The starting design, an 82-residue helical minibinder, found no well-defined position against its target, a nucleotidyltransferase family protein from Pseudomonadota. All complexes described here were modeled, and every binding outcome is a prediction drawn from them, not a measurement.

Target sequence: MRPSERLQHQRAAILELATRHHAAHLRVFGSVLHGNDREDSDIDLLADFQPGSTLFDVFALQEALEALLECKVDLATPNGLHARIRDAVLSEARAL

Starting binder: NLLSEKEILRIMVNILEDEGTRRELVRLSERGIYRRLYRLFREHGVEDEAQRRKVARLMARLIHRSGEQAYKNLKAWYREMQ

The predicted pose of the binder on its target:
Amino acid sequence: MRPSERLQHQRAAILELATRHHAAHLRVFGSVLHGNDREDSDIDLLADFQPGSTLFDVFALQEALEALLECKVDLATPNGLHARIRDAVLSEARAL
Amino acid sequence: NLLSEKEILRIMVNILEDEGTRRELVRLSERGIYRRLYRLFREHGVEDEAQRRKVARLMARLIHRSGEQAYKNLKAWYREMQ
């Protein structure tokens, strides 16, 4: 099953998991967004975390999502994106 | 005895401050980076095994994804926690 299909199948569980980890506004970008993902593709996600969250909070949700989806997940925050790509990613990302 | 997230981040920055270590780690597979970091965290005082495994896994993932940029990213995060 491709990562894009896993995302659709598990949407409710993903959103619940994000809420438990104090994250909101989950968005997808990259190959999954464009529908050209392969079975070995990473899932590129973007989320907003509550103020006071740290790198470890982001990693905790990333690990939980990887366990749920059985795929590698690259979870980013807007400020964690490289400045060179930030605007492009934010404009293209689509709500989960 | 568990270390705080701030103490762990300081250790991560200290490990990557050495240019030779940075260059070595970026050549390894993710598992290779993990194994090297597991030992380095022990040497730097992360004594709890479960904590050591978690932080070594996190840092190995970061280095594998970001290469040498990981050092700049870790320093920025450490500064934000001050």

Each variant was built on and compared with the template, the best design up to that point.

The first variant put aspartate in place of Glu5 in the binder's helix 1 and lysine in place of Arg61 in helix 4. Predicted affinity was essentially unchanged. Both changes preserved charge, and the binder remained without a reliable placement, so neither was kept.

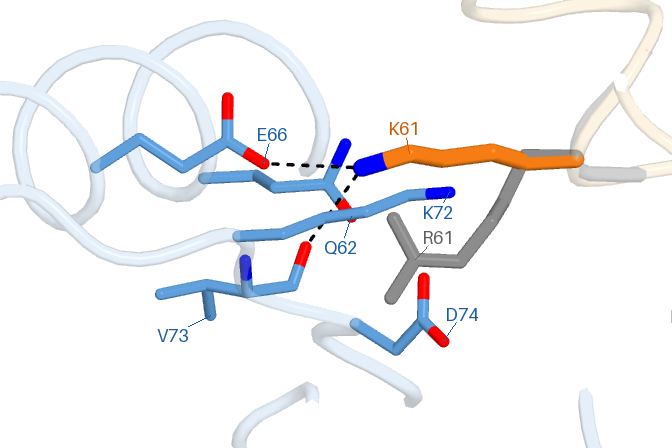
Lysine (orange) in place of Arg61 (gray), with target Gln62, Glu66 and Asp74 (blue) and the old binder laid onto the new pose. In every panel, a dashed line is a polar contact in that particular model; the description keeps to bonds found in a majority of the models.

With glutamine in place of Leu58 in helix 4 and asparagine in place of Gln69 in helix 5, predicted affinity was far higher. The binder now had a defined pose. Gln58 lay against target Phe59 and hydrogen-bonded to target Glu63, which a leucine side chain cannot do, while Asn69 bonded to the backbone of target Leu81. Either change or both could be responsible, and this variant became the template.

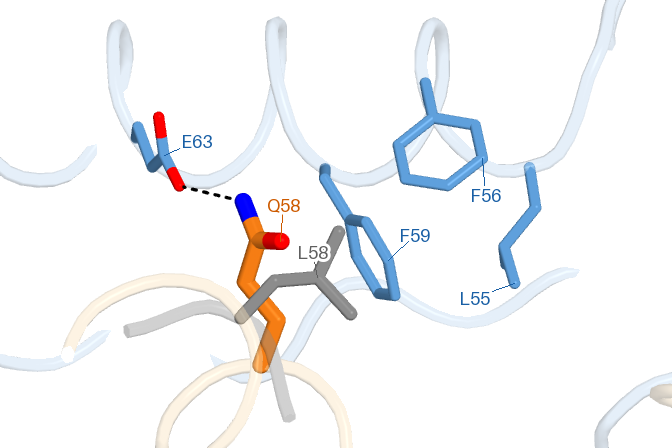
Glutamine in place of Leu58, with target Phe56, Phe59 and Glu63.

Lysine in place of Arg61, on its own, lowered predicted affinity and was dropped. Arginine had formed salt bridges with target Glu66 and Asp74, rested against Lys72 and bonded to the Val73 backbone. Lysine kept only the Glu66 bridge, probably because its single amine cannot span as many partners as arginine's broad guanidinium group.

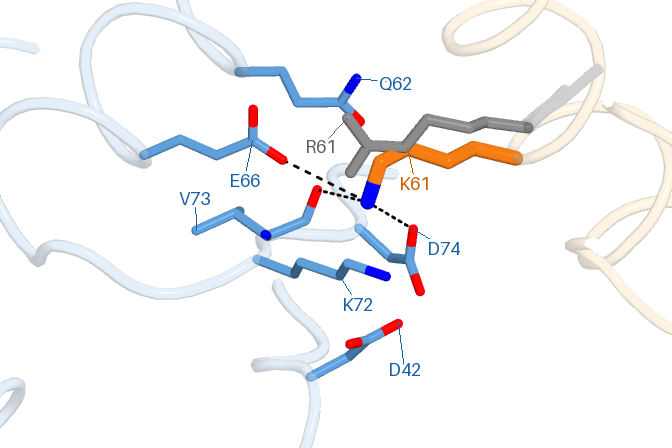
Lysine in place of Arg61, with target Glu66, Lys72, Val73 and Asp74.

Arginine in place of Glu5 and leucine in place of Met12, both in helix 1, gave far lower predicted affinity. Glu5 had leaned on target Phe56, and Met12 had grazed target Leu55 and Phe59. The variant could not be placed reliably. The charge reversal is a plausible cause, but it was not tested alone.

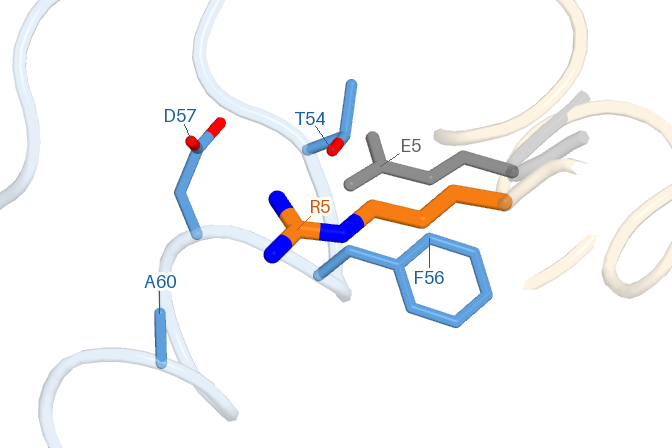
Arginine in place of Glu5, with target Thr54, Phe56 and Asp57.

Aspartate in place of Glu5 and lysine in place of Arg61 were then paired on this template, and predicted affinity was far lower. Glu5's contact with target Phe56 and Arg61's polar network gave way to an undefined pose. Lysine alone had cost less, suggesting that position 5 needed glutamate's length and that negative charge was not enough.

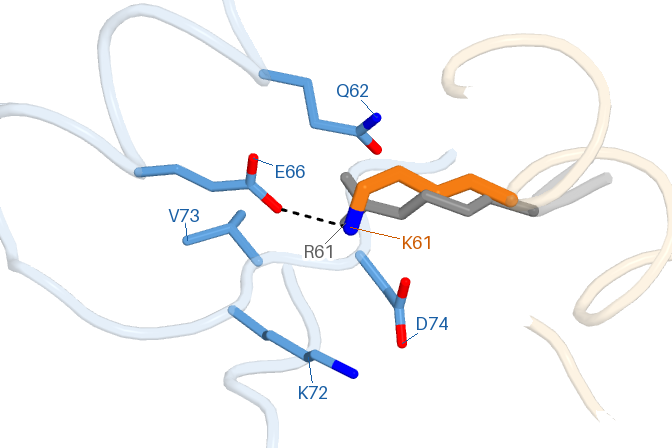
Lysine in place of Arg61, with target Gln62, Glu66 and Asp74.

Next came arginine in place of Ser66 in helix 4 and tryptophan in place of Ala76 in helix 5. Predicted affinity was higher, and both entered the template. Position 66 traded a hydrogen bond to the backbone of target Gly80 for a salt bridge with target Asp74. The large Trp76 ring reached target Asn79, where alanine had made no lasting contact. Elsewhere, binder Glu5 gained a hydrogen bond to target Thr54 and binder Met59 met target Phe56 and Phe59, although binder Lys54 lost its bridge to target Glu63.

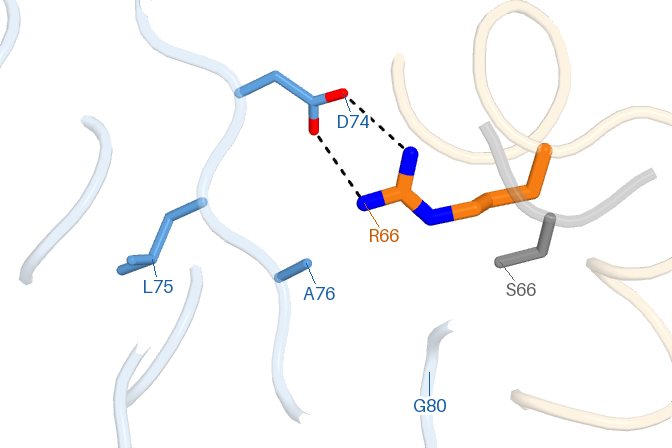
Arginine in place of Ser66, with target Asp74, Leu75 and Gly80.

Glycine in place of Glu30, in helix 3, left predicted affinity about the same and was not adopted. The glutamate had only brushed target Lys72, so there was apparently little to lose.

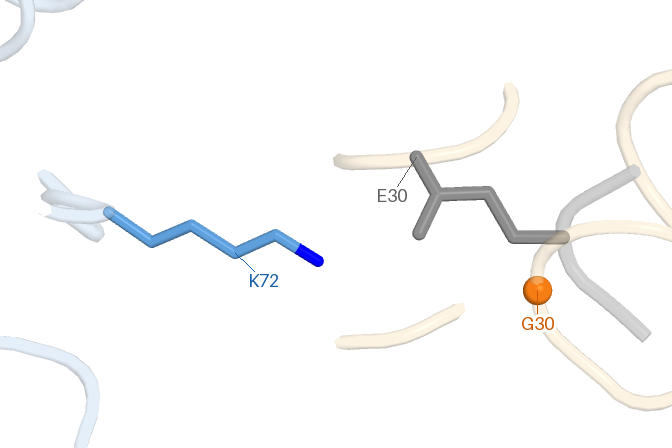
Glycine in place of Glu30, with target Lys72.

A variant with glutamine in place of Arg66 and tyrosine in place of Trp76 had lower predicted affinity. Tyrosine still lay against target Asn79 and added a hydrogen bond to it, whereas neutral glutamine gave up the salt bridge with target Asp74. That loss seems the likelier cause, though the changes were not separated.

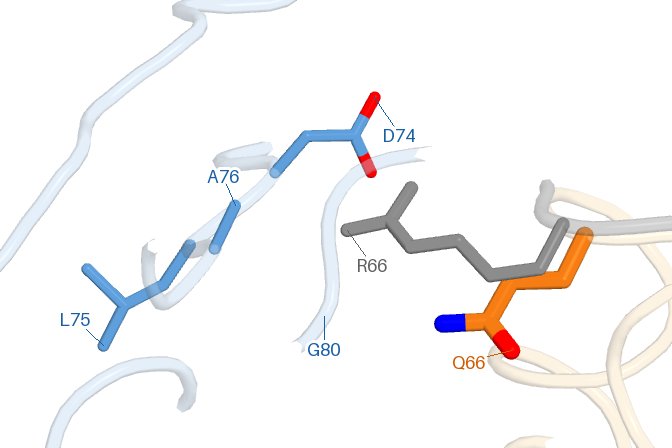
Glutamine in place of Arg66, with target Asp74, Leu75 and Ala76.

Tryptophan in place of Gln58 lowered predicted affinity. It retained the contact with target Phe59 and the hydrogen bond to Glu63, and also reached Phe56. However, binder Met59 lost touch with both target phenylalanines, so the bulky ring may have disturbed neighboring packing.

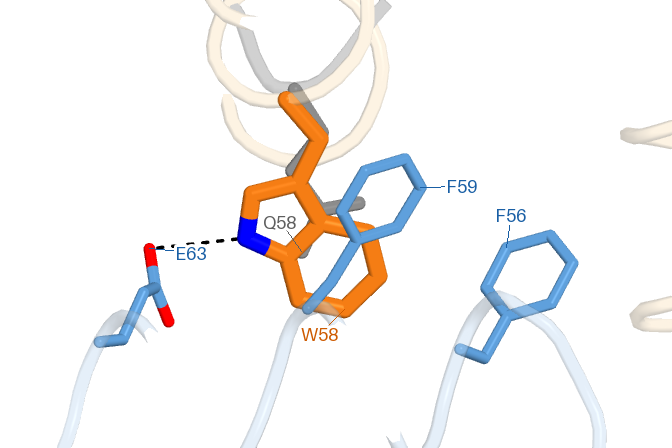
Tryptophan in place of Gln58, with target Phe56, Phe59 and Glu63.

With leucine in place of Glu5 and glutamine in place of Met81 in helix 5, predicted affinity was far lower. Both original residues had met target Thr54, Glu5 through a hydrogen bond and Met81 through packing. No dependable pose remained, perhaps because one change removed a polar partner for that threonine and the other a nonpolar one.

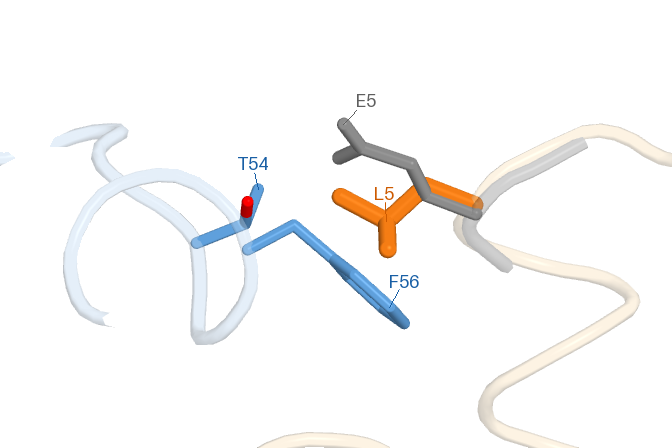
Leucine in place of Glu5, with target Thr54 and Phe56 and the variant laid onto the template's pose.

Arginine in place of Glu80, in helix 5, gave higher predicted affinity and was carried forward. Glutamate had made no persistent contact, and arginine only skimmed the target loop at Pro51 and Gly52. Such light contacts do not explain the gain.

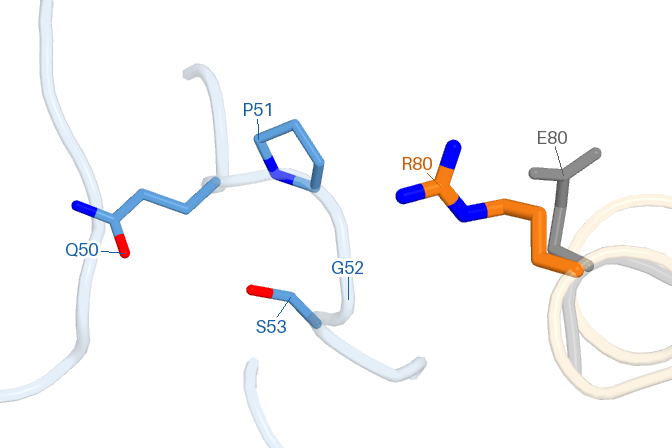
Arginine in place of Glu80, with target Pro51 and Gly52.

Asparagine in place of Trp76, together with histidine in place of Arg80, made predicted affinity far lower. The binder shifted, with Asn76 against target Gly80 and His80 bonded to target Thr77. Tryptophan's contact with target Asn79 was gone, and binder Glu5 and Ile8 both left target Phe56. The new contacts apparently did not make up for the lost packing.

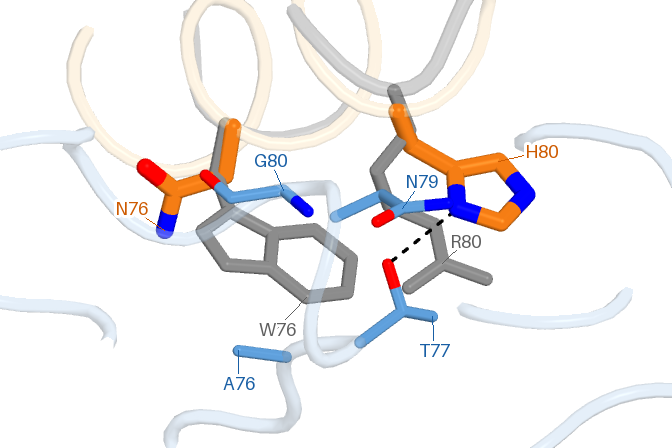
Histidine in place of Arg80 and asparagine in place of Trp76, with target Thr77, Asn79 and Gly80 and the old binder laid onto the new pose.

When helix 4 carried glutamate in place of Arg57 and valine in place of Arg66, predicted affinity was lower. The arginines' salt bridges to target Glu63 and Asp74, respectively, disappeared. Glu57 found no steady partner, and Val66 only grazed target Gly80 and His82. Binder Lys54 picked up target Glu63, but removing positive charge probably suited this acidic surface poorly.

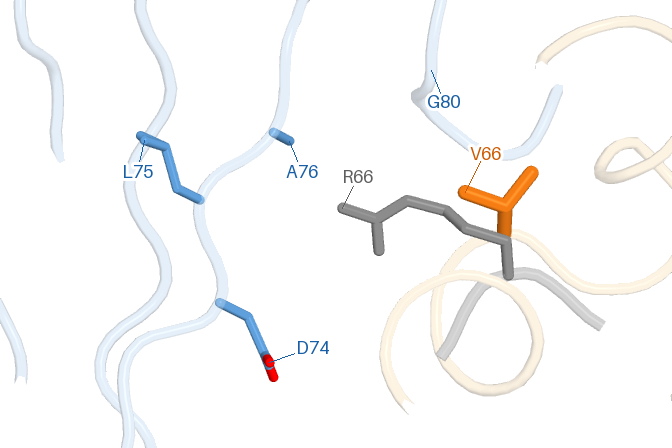
Valine in place of Arg66, with target Asp74, Ala76 and Gly80.

Lysine in place of Arg61 was tried on the current template, where predicted affinity stayed about level, and it was not kept. The bridge to target Glu66 survived, and binder Arg65 took over the bond to the target's Val73 backbone. By now binder Arg66 held target Asp74 and Arg61 did not, which may be why lysine cost less than before.

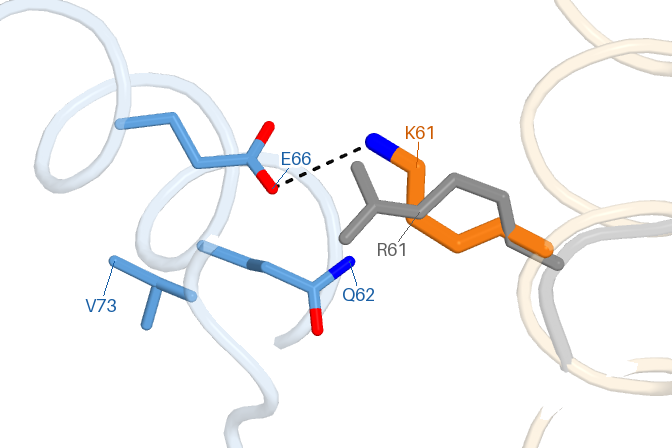
Lysine in place of Arg61, with target Gln62, Glu66 and Val73.

Leucine in place of Asn69 and leucine in place of Trp77, both in helix 5, resulted in far lower predicted affinity. Asn69 had bonded to the backbone of target Gly80 and rested on His82, while Trp77 had covered target Thr54, Leu55 and Val58. Leucine offers neither the amide nor the broad ring, and either loss could explain why the pose became uncertain.

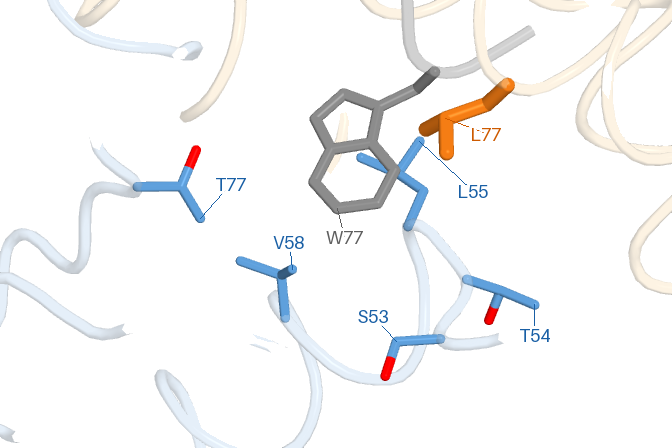
Leucine in place of Trp77, with target Thr54, Leu55 and Val58.

For lysine in place of Leu9 in helix 1 with leucine in place of Val55 in helix 4, predicted affinity was far lower. Leu9 had pressed against target Phe56, which Val55 touched lightly, and the variant had no clear placement. A charge beside that aromatic ring may have been costly, though crowding by the larger leucine could also have contributed.

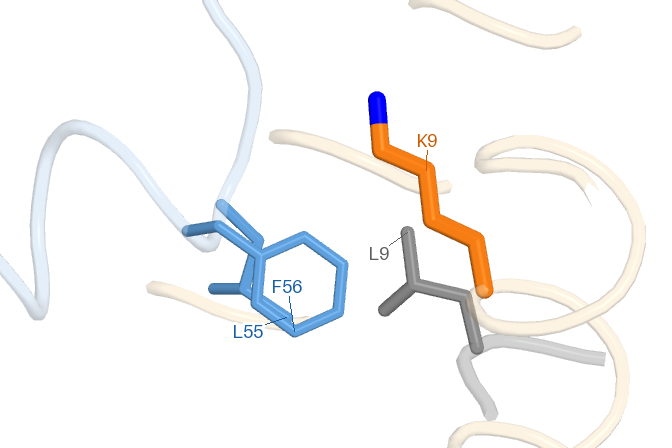
Lysine in place of Leu9, with target Leu55 and Phe56.

Tyrosine in place of Arg61, with isoleucine in place of Leu74 in helix 5, gave higher predicted affinity, and both were kept. Tyr61 gave up the bridge to target Glu66 but lay against target Phe59 and Gln62 and hydrogen-bonded to Asp74 and the Leu75 backbone. Binder Leu62 gained packing with target Leu55 and Phe59, and binder Met12 with target Phe56, while binder Met59 lost its contacts with the two rings. Binder position 74 merely brushed target Leu55 before and after, so tyrosine is the likelier contributor, though it was never tested alone.

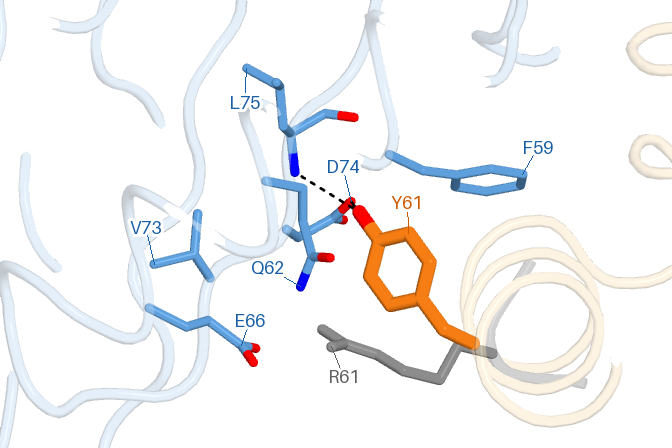
Tyrosine in place of Arg61, with target Phe59, Gln62, Asp74 and Leu75.

This variant was the best overall, with a confidently modeled interface and far higher predicted affinity than the start. It carried forward Gln58, Tyr61, Arg66, Asn69, Ile74, Trp76 and Arg80.

Final binder: NLLSEKEILRIMVNILEDEGTRRELVRLSERGIYRRLYRLFREHGVEDEAQRRKVARQMAYLIHRRGENAYKNIKWWYRRMQ

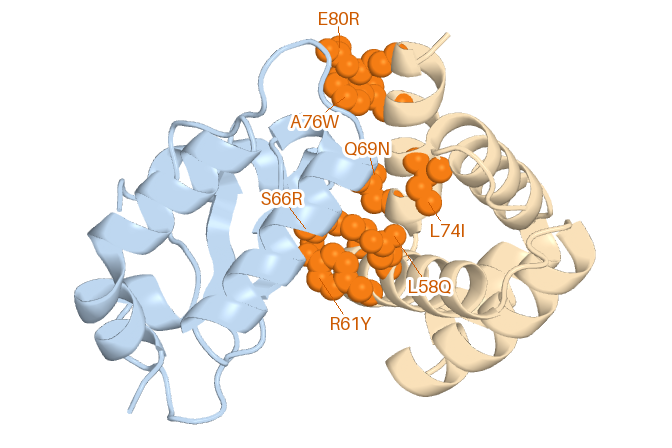
The final complex, with the target pale blue, the binder pale orange and the side chains that differ from the start as orange spheres.

The predictions favored a binder that covers the target's hydrophobic patch of Leu55, Phe56, Val58 and Phe59 with nonpolar side chains, here Ile8, Met12, Leu62 and Trp77, with Met81 against neighboring target Thr54. Around that patch they favored residues that both pack and hydrogen-bond: glutamate at binder position 5, glutamine at 58 and tyrosine at 61. Arginines at 57, 65 and 66 matched target Glu63, Asp42 and Asp74, respectively. Asparagines at 69 and 73 and tryptophan at 76 held the target stretch from Asn79 to His82, and arginine was preferred to glutamate at 80.

The predictions disfavored a bulky ring at binder position 58. On the less direct evidence of paired changes, they also argued against replacing Glu5, putting a charge at 9, removing positive charge from 57 and 66, or shrinking the tryptophans at 76 and 77.